The target is a DUF4936 domain-containing protein from Burkholderiales.

Target sequence: MARRLYVYYRVPQALLAATVAAVRQVQTALAAAHPGLQTELLRRPELRDGEVTLMETYAGPLSEAVFAAITQATSALPQPRHSEWFQPLE

Starting nanobody, numbered sequentially along the chain: QVQLQESGGGLVQAGGSLRLSCAASGNISGILIYGWYRQAPGKEREFVAAIFPNGITAYADSVKGRFTISRDNAKNTVYLQMNSLKPEDTAVYYCASNFTKYWGQGTQVTVSS

Predicted complex (target, then binder):
Amino acid sequence: MARRLYVYYRVPQALLAATVAAVRQVQTALAAAHPGLQTELLRRPELRDGEVTLMETYAGPLSEAVFAAITQATSALPQPRHSEWFQPLE
Amino acid sequence: QVQLQESGGGLVQAGGSLRLSCAASGNISGILIYGWYRQAPGKEREFVAAIFPNGITAYADSVKGRFTISRDNAKNTVYLQMNSLKPEDTAVYYCASNFTKYWGQGTQVTVSS
């Protein structure tokens, strides 16, 4: 049951570099702890009111246990976190 | 829950200095980041400065070189030292933690010309 989780939020441009480093550290730890979990960090190319939209992506075996681990590991990352679930088409 | 209590606001002449404090209490062990935001009348709240546990800081361009964020872990307190104040720095200043998850009540800073 392959699903994809997309989580996005906006951060001030001045916070971008530090936020990216924090998210990458969390995602690296999650990928190491959960075989098959793939992670990415994306941004929208445009600014909106001096802010950058970031998107965390998670793909692979997203069981309830893996989703709970993602939720806990990312709890201190930017808010509000907008989450969307997708599934590949056959 | 995290509670944030700001202090140190007031009236100051342009070119002057002011130090804001933000005392954190409650369930603070999981806090990643502290920040200062400000809101001038008729404007949206904007980012001012942030500090991470590893000591990395970030500043909005409008305050770089004039404002310094710091923290005292023993007192669970974050400071914003504001030097060379300008009338455009007039705003309500808010302390926040974990980006914008928790907010203080705000403290007024007024810079007269």

All structures here are models, and every effect on binding is computed from them rather than measured.

## Variant 1: F52W and F99I

The starting nanobody is the first baseline. Its F52 (CDR2) rests against target A18, and its F99 (CDR3) against target L15, T19, L77 and P78. The double replacement ranks worse and cannot be placed reliably on the target. Tryptophan may be too bulky, or isoleucine too short to span the largely nonpolar patch.

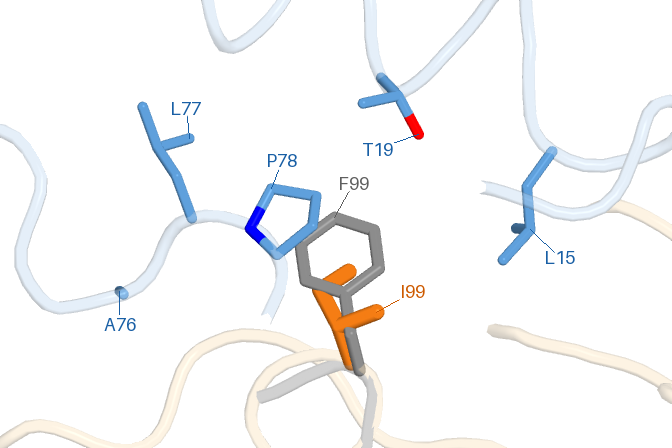
F99I overlaid on the baseline pose near target L15, T19, L77 and P78, with the old side chain gray, the new one orange and target residues blue. Here and below, any dashes link polar atoms that lie close in one sampled model; the text counts only contacts that most of the models share.

## Variant 2: Y59N and K101I

Y59 (CDR2) grazes target A14, while K101 (CDR3) lies against target Q79. Replacing both gives a predicted loss and an uncertain binding mode. Isoleucine may suit the polar glutamine less than flexible lysine does, although Y59N could also be responsible.

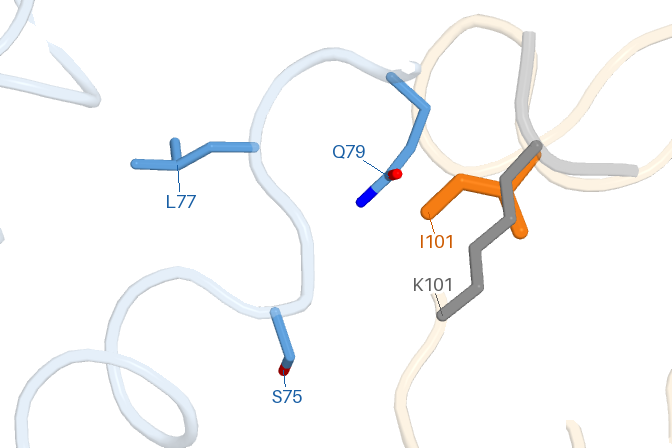
K101I overlaid on the baseline pose near target S75, L77 and Q79.

## Variant 3: A50M

A50 (CDR2) makes only marginal contact with target L15. Methionine is predicted to be tolerated, ranking about level with the baseline, and is not retained. Its flexible, nonpolar chain plausibly adapts to the neighboring leucine, but the model is too uncertain to establish contacts.

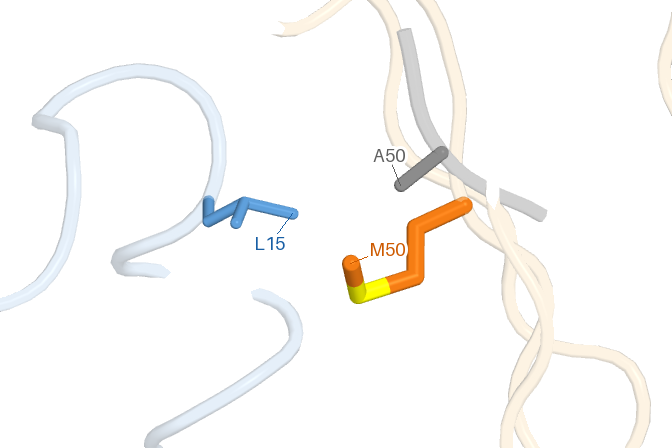
A50M beside target L15.

## Variant 4: L32D and Y59F

L32 (CDR1) sits against target A76, and Y59 skims target A14. This variant is expected to be a weaker binder, and its placement is unresolved. Putting a carboxylate against alanine's methyl group is the more obvious liability, though loss of the tyrosine hydroxyl may contribute.

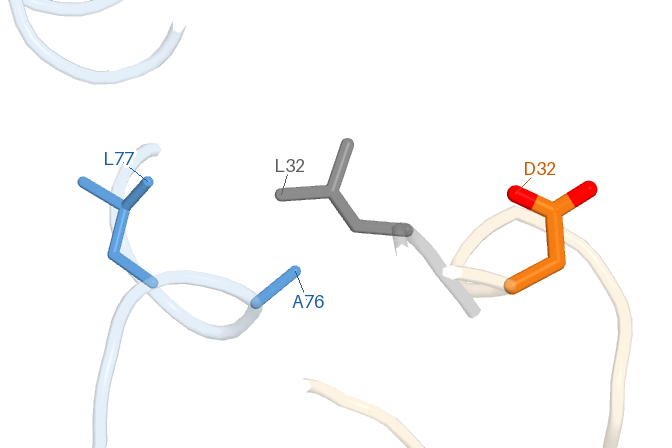
L32D overlaid on the baseline pose near target A76 and L77.

## Variant 5: T100Y

T100 (CDR3) forms a hydrogen bond with the backbone of target Q79. Tyrosine is inferior by the score and yields no dependable binding geometry. A large ring may prevent the close approach that this bond requires.

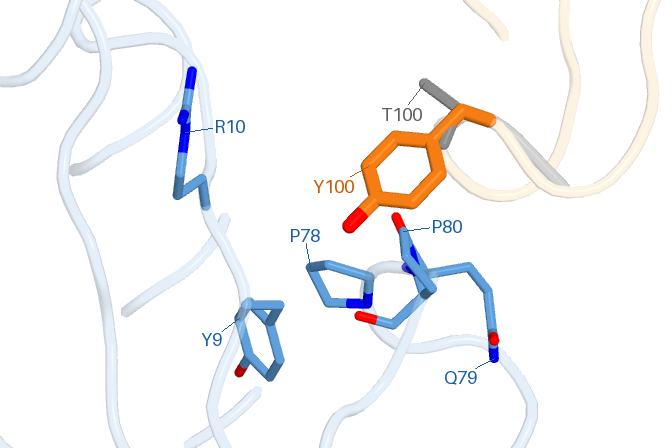
T100Y overlaid on the baseline pose near target Y9, R10, P78, Q79 and P80.

## Variant 6: I56L and T100R

I56 (CDR2) brushes target A18, and T100 is bonded to the target Q79 backbone. Together the replacements are predicted to be damaging, and the new contacts remain undefined. Arginine, like tyrosine, may be too large at position 100, but an effect of I56L cannot be excluded.

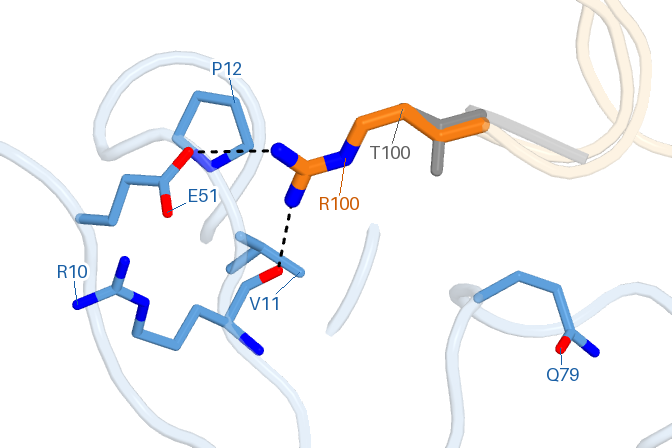
T100R near target R10, V11, P12, E51 and Q79.

## Variant 7: A50F

Phenylalanine replaces the alanine that just reaches target L15. The variant ranks worse, without a well-defined complex. Since methionine is tolerated, the likely problem is a broad, rigid ring in limited space.

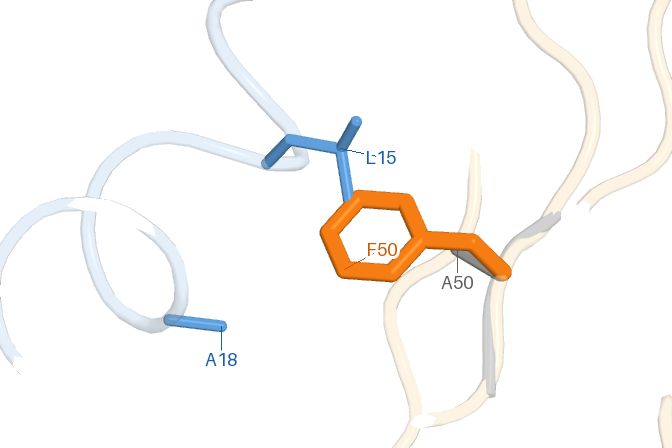
A50F overlaid on the baseline pose near target L15 and A18.

## Variant 8: A58G and F99Y

A58 (CDR2) lightly contacts target A14 and L15, while F99 covers target L15, T19, L77 and P78. The pair produces a predicted gain and becomes the baseline.

Y99 keeps the ring's contacts and adds a hydrogen bond to target T19. G58 remains peripheral, and binder A50 now settles against target L15. Tyrosine plausibly suits a nonpolar patch with a threonine hydroxyl at its edge, while glycine may allow a closer fit. Their contributions cannot be separated.

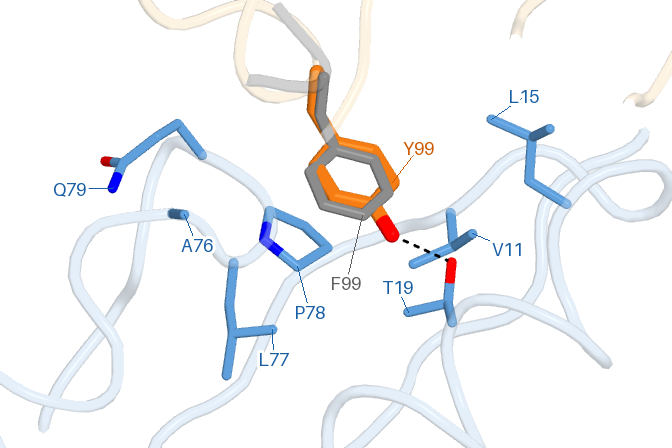
F99Y among target V11, L15, T19, L77 and P78.

## Variant 9: G58F and N98G

G58 lies at the fringe of target A14 and L15, and N98 (CDR3) contacts target A76. The predicted loss is large, and the variant has no credible placement. Phenylalanine could crowd the target helix, while glycine removes a contacting side chain and may loosen CDR3.

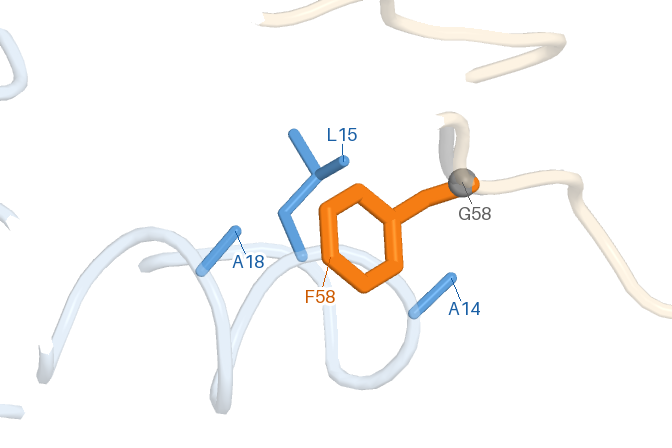
G58F overlaid on the baseline pose near target A14, L15 and A18.

## Variant 10: N98T

Here the asparagine against target A76 is replaced alone. Threonine is predicted to be severely damaging, leaving the interface unresolved. Both residues are small and polar, so asparagine's particular shape or backbone preferences may matter. The A76 contact alone does not explain so large an effect.

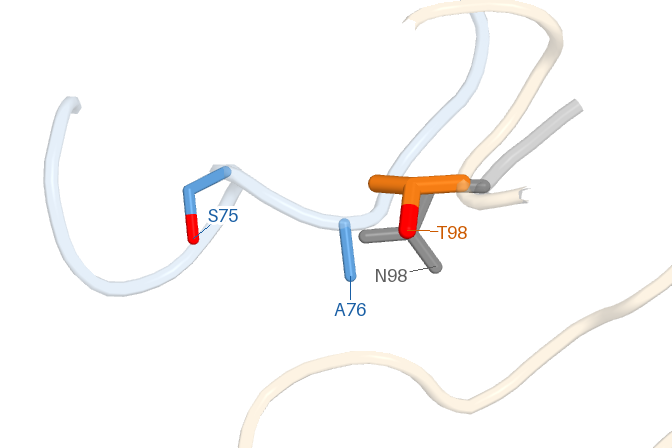
N98T overlaid on the baseline pose near target S75 and A76.

## Variant 11: Y99D

Y99 spans target L15, T19, L77 and P78 and hydrogen-bonds to T19. With aspartate, the nanobody is expected to be a much weaker binder, and no trustworthy complex emerges. The likely cost comes from losing the ring and placing a charge among leucines and proline.

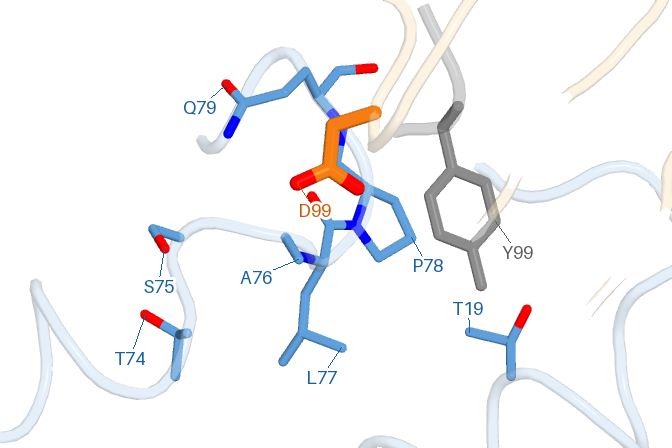
Y99D overlaid on the baseline pose near target T19, L77 and P78.

## Variant 12: L32Q and Y99R

These replacements remove the leucine on target A76 and the tyrosine bridging target L15, T19, L77 and P78. The variant ranks far worse, and its orientation is uncertain. Both introduce polar groups at largely nonpolar sites, which probably outweighs any benefit from arginine's long reach.

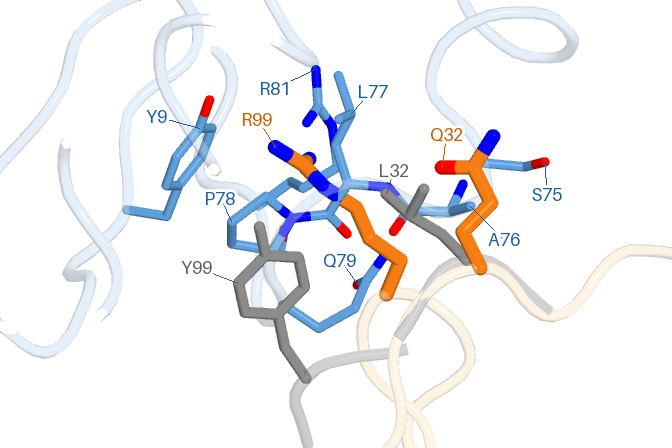
Y99R and L32Q overlaid on the baseline pose near target A76, L77, P78 and Q79.

## Variant 13: A50R and N98W

A50 now rests on target L15, and N98 on target A76. The combination is markedly inferior by the score, with no reliable contacts to inspect. Arginine may bury a charge beside leucine, and tryptophan alters a position already sensitive to threonine. Either could account for the result.

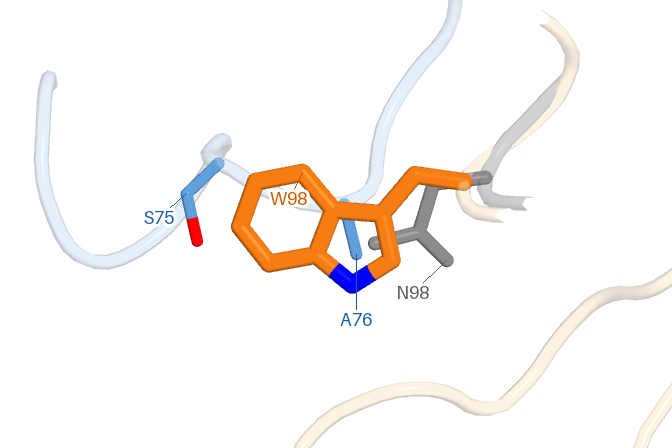
N98W overlaid on the baseline pose near target S75 and A76.

## Variant 14: L32R and F52E

L32 and F52 lie against target A76 and A18, respectively. A large predicted loss follows their replacement, and the binding mode is unclear. Neither alanine offers a charged partner, so shedding water from the new side chains would probably go uncompensated.

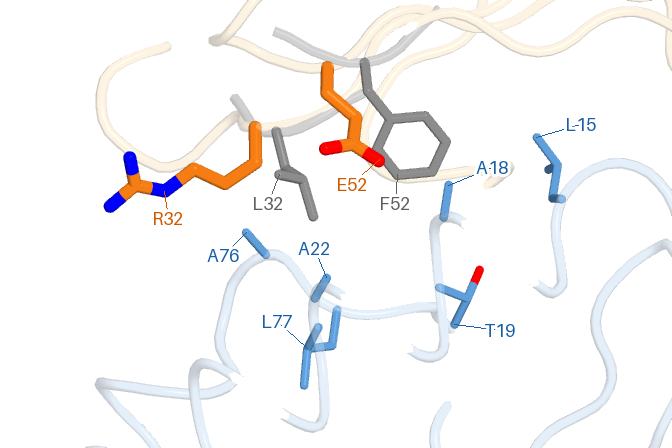
F52E and L32R near target L15, A18, T19, A76 and L77.

## Variant 15: P53R

P53 (CDR2) has no persistent contact with the target. Arginine is predicted to be highly advantageous and enters the baseline.

R53 also makes no consistent contact, but other binder residues gain interactions. F52 reaches target L15, I56 closes onto target A18, and K101 hydrogen-bonds to the backbone of target S75. The effect therefore appears indirect. Removing proline's backbone constraint may let CDR2 seat better, though whether arginine itself is needed is untested.

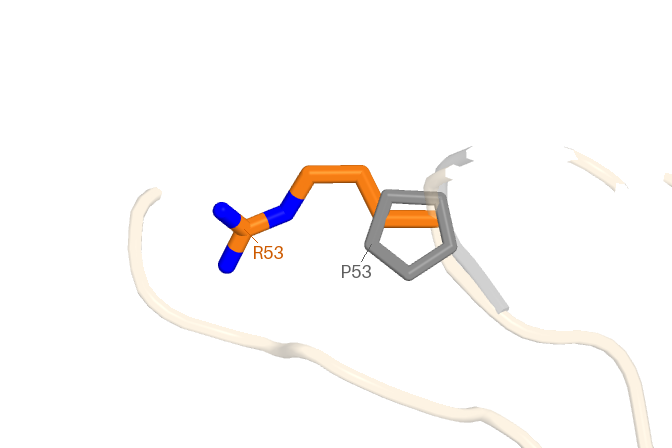
P53R, with no target residue close enough to be drawn.

## Variant 16: G30S and Y34T

In CDR1, G30 grazes target A76 and Y34 has no lasting target contact. The variant ranks better, and both replacements are kept.

S30 still only brushes target A76 and T34 makes no regular contact, but binder I33 now lies against target L15. Serine may restrain the loop, or the smaller threonine may let its neighbor shift. Neither replacement is tested alone.

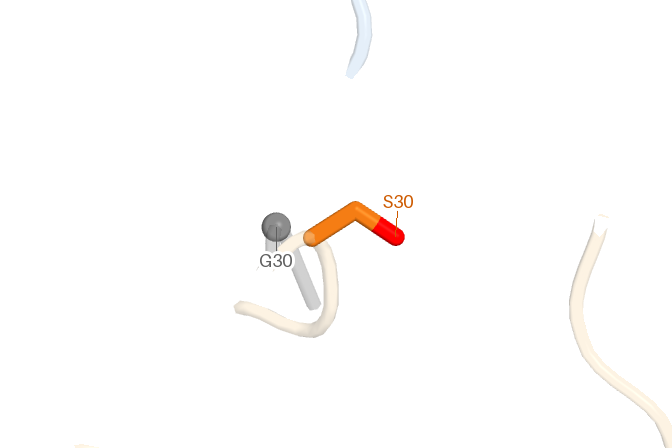
G30S, with no target residue near enough to be shown.

## The resulting design

Variant 16 is the best overall, carrying G30S, Y34T, P53R, A58G and F99Y. It ranks far better than the starting nanobody, and its interface is modeled with confidence.

Final sequence: QVQLQESGGGLVQAGGSLRLSCAASGNISSILITGWYRQAPGKEREFVAAIFRNGITGYADSVKGRFTISRDNAKNTVYLQMNSLKPEDTAVYYCASNYTKYWGQGTQVTVSS

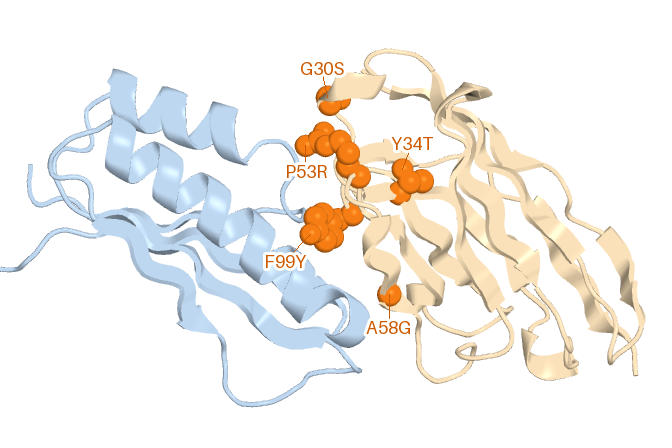
The whole final complex, with the target pale blue, the binder pale orange and side chains that differ from the start as orange spheres.

## What the predictions favor

The predictions favor nonpolar coverage of the target helix around L15 and A18. Binder I33, F47, A50, F52 and Y99 surround target L15, F52 and I56 cover target A18, and framework F47 also meets target P12. Position 99 appears best served by an aromatic ring linking this helix to target L77 and P78, with tyrosine adding a hydrogen bond to target T19.

Along the target's S75–Q79 loop, the favored arrangement has binder L32 and N98 against A76, compact T100 bonded to the Q79 backbone, and K101 lying against Q79 while bonding to the S75 backbone. Behind the contacts, arginine is preferred to proline at binder position 53, and the S30/T34 pair also appears helpful.

Single replacements argue against phenylalanine at 50, threonine at 98, aspartate at 99 and tyrosine at 100. Paired replacements suggest, less firmly, avoiding charge at 32, 50 and 52 and bulk at 58.